# A helical minibinder against a bacterial receiver domain

The target was a bacterial response regulator receiver domain-containing protein, with this sequence: MAIKILIVDDEKAILSLLHRILTKFDFAVDVAESGEEGIHKILKTTYDLILTDIKMPGMSGGDLLNYVKVKVDQSLPVIAMSGTPWLFENSNFDAVIAKPFSKEELLEVMSRFVQITEP

The starting design was a minibinder of 70 residues: MTELEQLLLLLEEEAARFLARYPGGHRVRRTLDGKIRAFKRAMRNGASDDRIEDMILAAILTISAAAEAQ

Here is the predicted structure of the unmutated complex.
Amino acid sequence: MAIKILIVDDEKAILSLLHRILTKFDFAVDVAESGEEGIHKILKTTYDLILTDIKMPGMSGGDLLNYVKVKVDQSLPVIAMSGTPWLFENSNFDAVIAKPFSKEELLEVMSRFVQITEP
Amino acid sequence: MTELEQLLLLLEEEAARFLARYPGGHRVRRTLDGKIRAFKRAMRNGASDDRIEDMILAAILTISAAAEAQ
Repeated sequence: MAIKILIVDDEKAILSLLHRILTKFDFAVDVAESGEEGIHKILKTTYDLILTDIKMPGMSGGDLLNYVKVKVDQSLPVIAMSGTPWLFENSNFDAVIAKPFSKEELLEVMSRFVQITEP
Repeated sequence: MTELEQLLLLLEEEAARFLARYPGGHRVRRTLDGKIRAFKRAMRNGASDDRIEDMILAAILTISAAAEAQ
């Protein structure tokens, strides 16, 4: 049973690279280029974890977090990616990972919420 | 063209967009130029896919973080 991840970020290079990395660990990975597209996908598919950038045009990662926790599933883990992680220490994100992060740092944070399968 | 070569082209595109928006980011520009040269050198020297992937990830996330600080 594949663990399903949604990655939300307005930067295509980040989406492409994270998709490549996480697919190697047998995750089923969807991507969204905006918070709005992310919500559209969340309404169609049940995800086990959401990985989202915070600072995006339009709907922010914080707005996405609130939507997920209030309207979708309070228990669905939402991990934020941020270059300014200290600004979100009191947020409702399940975790905030500091940019730049390594592949190993990302998997370590995700392992708190989902099982990691070694490639 | 391999998937890693496609990702390197995306990195170069992202670096160009960052520099177009923040041309006064001299230190970030110098770091990015150095990282891009290092990537190309590593590819020519036969570095593993995992190493190239790690280098691209570090570079792209550094650009992303620098843009947030603006």

The site combined a target helix, bearing nonpolar A13, I14, L17 and I21 beside basic R20 and K24, with neighbouring loops that included K55, G83 and the stretch from K99 to S102. Target K103 followed in another helix. The binder met this surface with its first and third helices.

None of these binders was made or assayed, and all structures and effects on binding are predictions. Each variant was compared with the baseline, meaning the best design up to that point.

## Along the target helix

The mutation L7->F enlarged a leucine in binder helix 1 that rested against target S16 and L17. Predicted binding was essentially unchanged, and leucine stayed. The phenylalanine touched the same residues, which suggests that the ring was accommodated but found no additional surface to use.

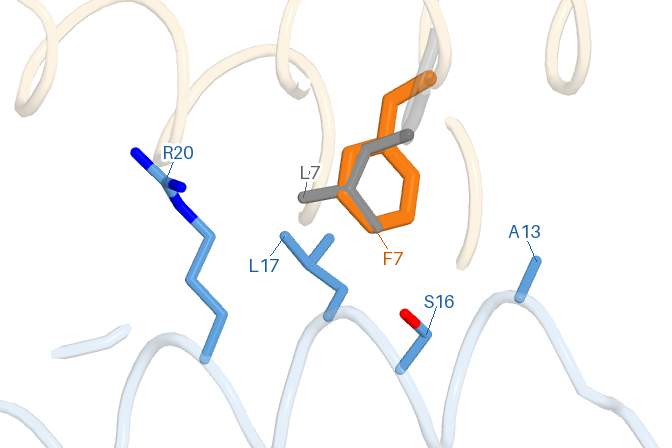
L7->F beside target A13, S16, L17 and R20, with the old side chain in gray, the new one in orange and target residues in blue. These views use one predicted model apiece and draw its polar contacts as dashes; a bond that most other predictions lack is treated as absent in the text.

In binder helix 3, I60->W replaced an isoleucine lying on target A13 and I14. The modelled interface was about as good as before, so the baseline stood. Tryptophan kept target A13 and exchanged I14 for E11 and L17, while binder E53 and L57 each lost some former contacts. Gains and losses may have cancelled.

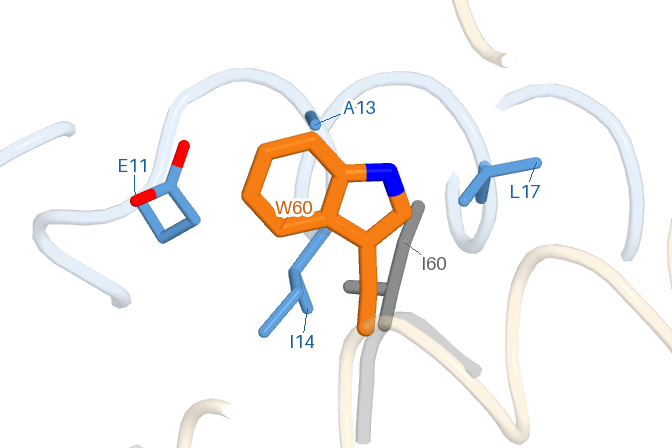
I60->W with target E11, A13, I14 and L17.

## The loop lysines and the surface around target L17

Binder E68, near the end of helix 3, formed a salt bridge with target K99 and backbone-mediated hydrogen bonds with K55 and G83, although it lay close to the target's acidic D53. With E68->Y, predicted binding was far weaker, and the mutation was dropped. Tyrosine still leaned on target K55 and hydrogen-bonded to D10, but the original polar links vanished. They were probably worth more than relief from the nearby negative charge.

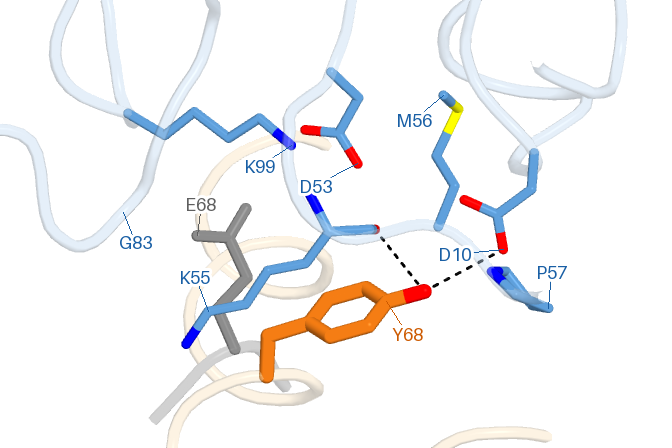
E68->Y among target D10, D53, K55, G83 and K99.

The next variant, L7->I, put an isomer in place of the binder leucine on target S16 and L17. The modelled interface improved, and this became the baseline. Isoleucine kept the same partners. Elsewhere, binder L10 reached target K12, and binder D49 and D50 formed salt bridges with target R20 and K103, respectively, while binder E53 left target I21. Branching closer to the backbone may have subtly changed how the helices sat.

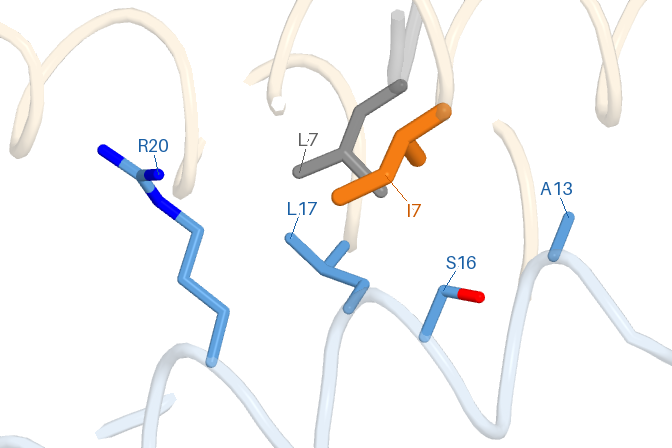
L7->I with target A13, S16, L17 and R20.

E53->D shortened a glutamate in binder helix 3 that lay against target L17 and R20 and paired with the charges of R20, K24 and K103. By the model, this variant was less likely to bind, and glutamate was retained. Aspartate held the bridges to target R20 and K24 and touched I21, but lost K103 and L17. The extra methylene of glutamate apparently supplied the reach to span this basic cluster.

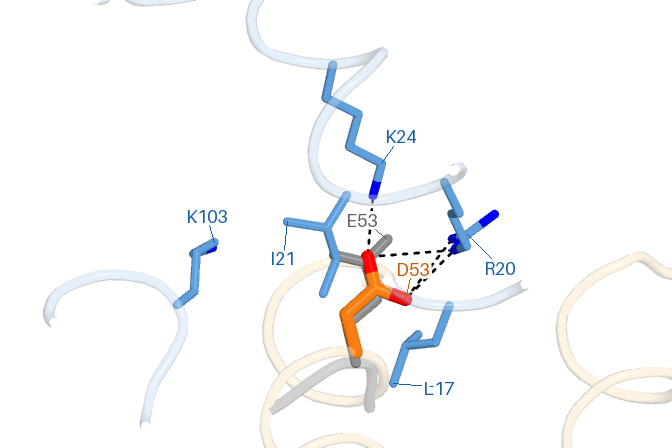
E53->D with target L17, R20, I21, K24 and K103.

E68->T placed a small, neutral residue where the binder's glutamate linked target K55, G83 and K99. The modelled interface deteriorated, leaving the baseline in place. Threonine preserved only the packing against target K55. As with tyrosine, loss of the salt bridge and hydrogen bonds was the likely cost.

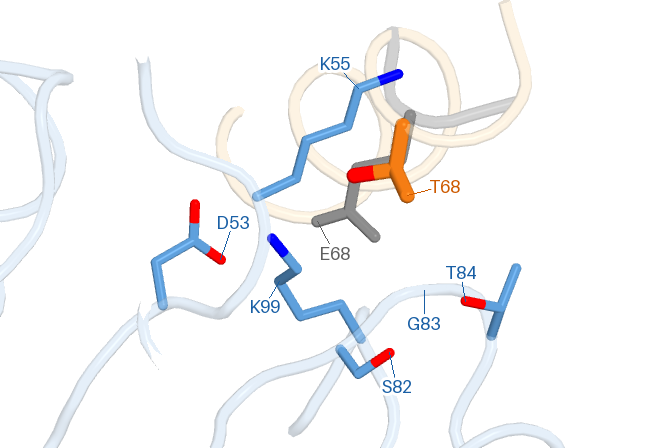
E68->T with target D53, K55, G83 and K99.

A65->Y introduced a large aromatic group in binder helix 3, where alanine touched target K99. Predicted binding was weaker, and the variant was set aside. Tyrosine lay against target G83 instead of K99, and binder S64 lost its hydrogen bond to target E11. The ring may have been too large to settle on the lysine.

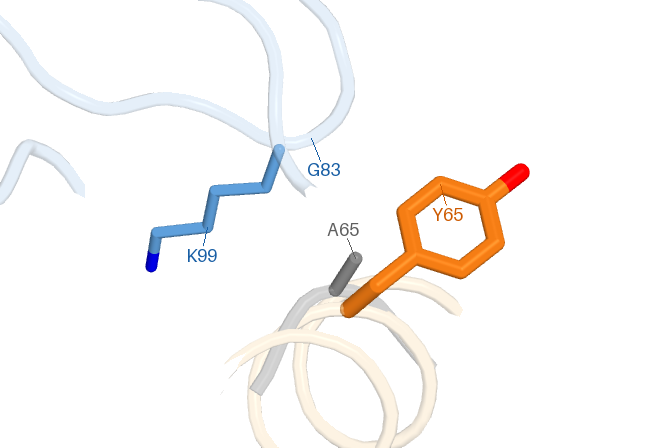
A65->Y with target G83 and K99.

## The charged rim and the nonpolar centre

Near the start of binder helix 1, E3->Q removed the charge from a residue that both packed and formed a salt bridge with target R20. Predicted binding held steady, and the mutation was not adopted. Glutamine remained against the arginine and hydrogen-bonded to it, apparently an adequate substitute for the ion pair.

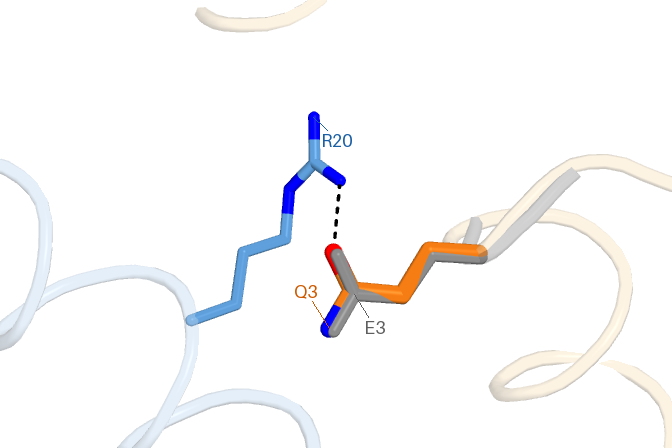
E3->Q beside target R20.

Binder L57, in helix 3, sat among target L17, S102 and K103. After L57->F the modelled interface deteriorated, so leucine was kept. The ring added contacts with target L18, I21 and F101, but binder D50 lost its bridge to target K103 and binder E53 no longer lay against target R20. The added bulk probably disturbed its neighbours, showing that a wider footprint need not be a better fit.

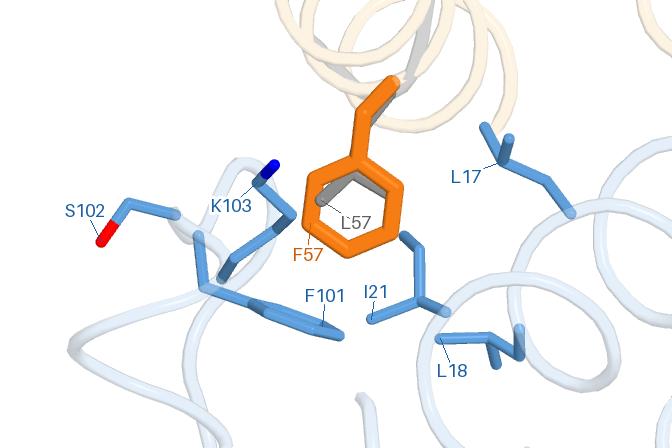
L57->F among target L17, L18, I21, F101, S102 and K103.

E14->R reversed the charge of a glutamate in binder helix 1 that lay against the similarly charged target E11. The variant was about as likely to bind, by the model, and the baseline stood. Arginine made a salt bridge with target E11, but binder S64 lost its hydrogen bond to that residue, perhaps offsetting the gain.

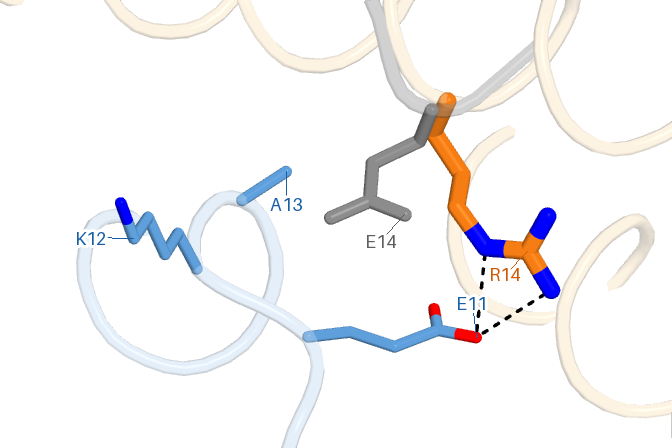
E14->R with target E11, K12 and A13.

## The target's proline loop and the body of the binder

A65->I gave a branched aliphatic side chain to the binder position where alanine met target K99. Predicted binding was stronger, and the mutation was carried forward. Isoleucine covered both K99 and P100 of the target, while binder L57 reached target F101 and binder I60 reached target L17. This nonpolar packing seems to have outweighed the loss of the hydrogen bond between binder S64 and target E11.

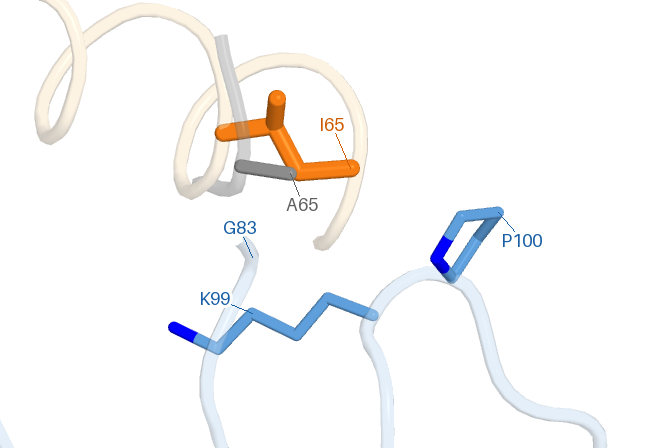
A65->I with target G83, K99 and P100.

G25->E altered a binder loop glycine that had no persistent contact with the target. The modelled interface improved, and the glutamate joined the baseline. It made no lasting contact either, so the contacts do not explain the result. Reduced loop flexibility or a more negative overall charge might have contributed.

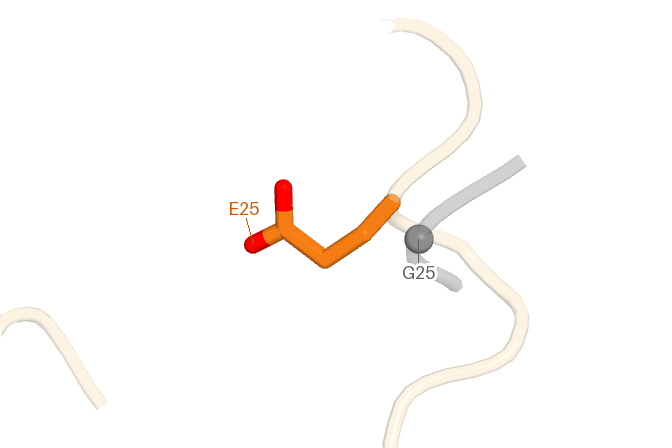
G25->E, with no target residue near enough to be drawn.

One variant combined L4->D, at a helix 1 leucine resting on target R20, with L61->V, at a helix 3 leucine spanning target K99, P100 and F101. It was far less likely to bind, by the model, and neither mutation was kept. The aspartate paired with target R20 as binder E3 lost its own bridge there, and the shorter valine fell short of target F101. Lost packing at either position could have been responsible, and the two effects cannot be separated.

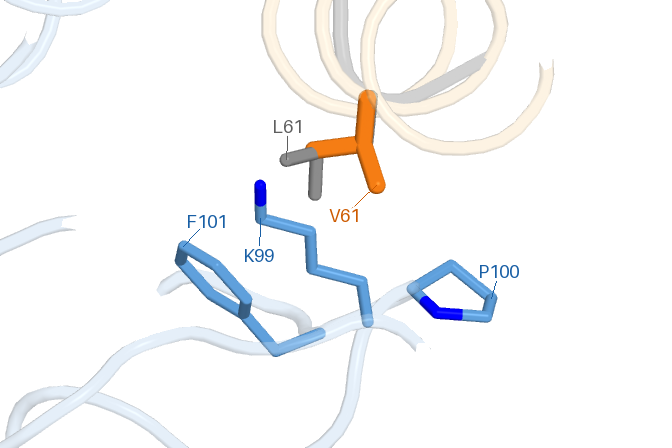
L61->V with target K99, P100 and F101.

L61->R changed only the binder leucine on target K99, P100 and F101. The modelled interface deteriorated sharply, and leucine remained. Arginine touched target P100 alone, binder S64 lost its hydrogen bond to target K99, and binder E53 and L57 stopped packing against target K103. A long, positive side chain was probably ill suited to a nonpolar patch flanked by lysines.

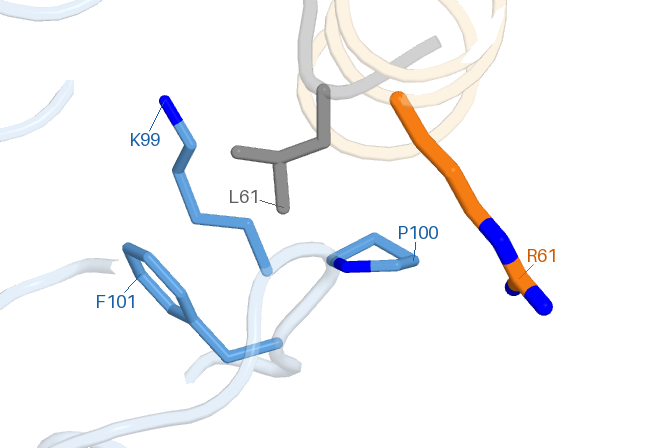
L61->R with target K99, P100 and F101.

I65->D put an acid in place of the binder isoleucine covering target K99 and P100. Predicted binding was weaker, so isoleucine stayed. Aspartate only grazed target G83 and K99, and binder E14 lost backbone hydrogen bonds to target K12 and A13. No salt bridge appeared, suggesting that this position was better placed to meet the lysine's hydrocarbon stem than its charged tip.

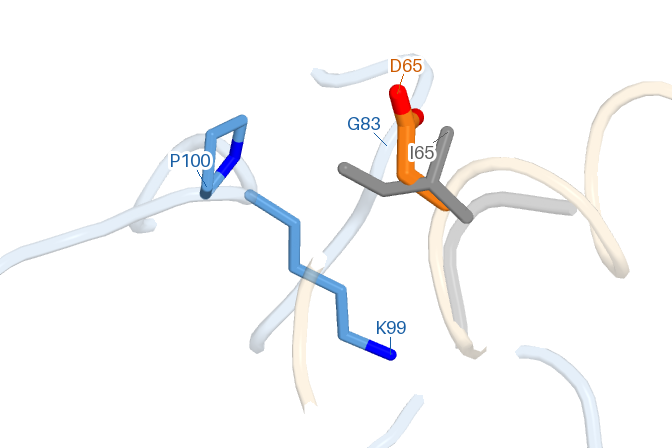
I65->D with target G83, K99 and P100.

## Helix 3 and its surroundings

I56->L moved the branch point of a binder side chain that rested on target L17. There was no appreciable change in predicted binding, and the baseline was retained. Leucine only brushed target L17, so close packing from this position seemed dispensable, perhaps because other binder residues also covered it.

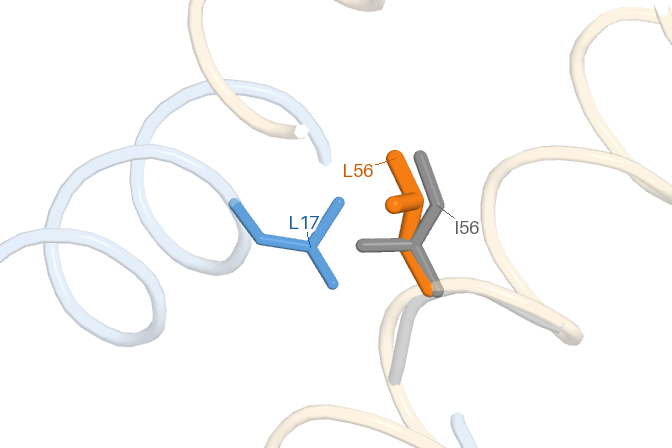
I56->L beside target L17.

F39->I in binder helix 2 and I63->L in helix 3 were made together, at positions without stable target contacts. The model found this variant more likely to bind, and both mutations were kept. Neither new residue engaged the target consistently, leaving the gain unexplained by contacts. Better packing within the binder is possible, but neither mutation can be credited alone.

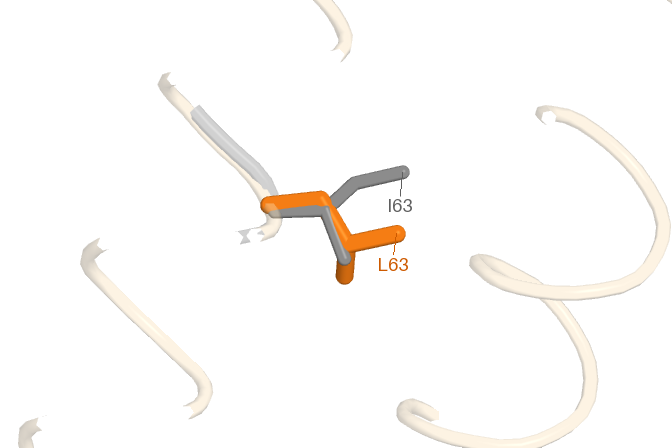
I63->L, with no target residue close enough to be shown.

L61->H set an imidazole ring where the binder's leucine lay across target K99, P100 and F101. Predicted binding stayed about level, and leucine was retained. Histidine preserved those contacts and hydrogen-bonded to the backbone of target F101, although binder L57 slipped off target K103 and binder I65 off target P100. Unlike valine and arginine, it still spanned the patch, which may explain why it was tolerated.

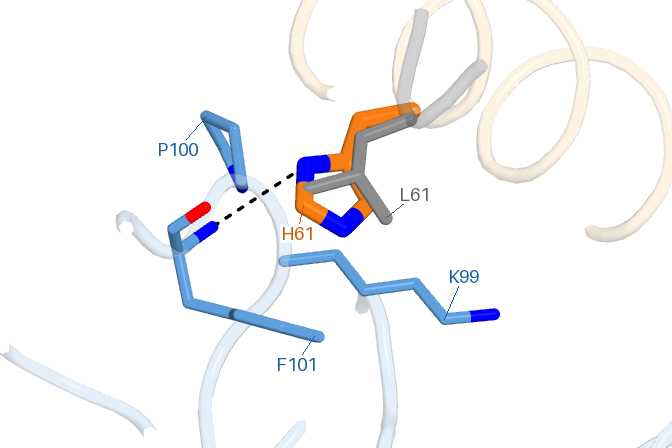
L61->H with target K99, P100 and F101.

## The interface as a whole

The best design carried L7->I, G25->E, F39->I, I63->L and A65->I. Its predicted binding was far stronger than that of the start, and its interface was modelled with confidence.

Its sequence was: MTELEQILLLLEEEAARFLARYPGEHRVRRTLDGKIRAIKRAMRNGASDDRIEDMILAAILTLSIAAEAQ

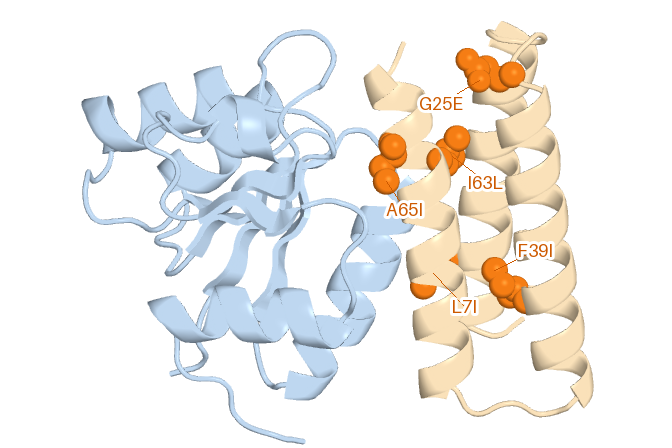
The final complex, with the target in pale blue, the binder in pale orange and side chains that differ from the start as orange spheres.

The predictions favored a centre of medium-sized aliphatic side chains. Binder I7, L57 and I60 gathered around target L17, while binder L61 and I65 covered the loop at target K99 and P100. Position 61 did best with leucine or histidine, both of which also reached target F101, and position 65 with isoleucine. Around this centre, the model preferred glutamate at binder 53, long enough to bridge target R20, K24 and K103, and at binder 68, where it linked target K55, G83 and K99.

Binder positions 3, 14 and 56 tolerated the substitutions tried, large rings at 7 and 60 brought no predicted benefit, and residues away from the target also mattered. The predictions argued against bulky aromatics at 57 or 65, arginine at 61, aspartate at 65, the pairing of aspartate at 4 with valine at 61, a shorter acid at 53, and loss of the carboxylate at 68.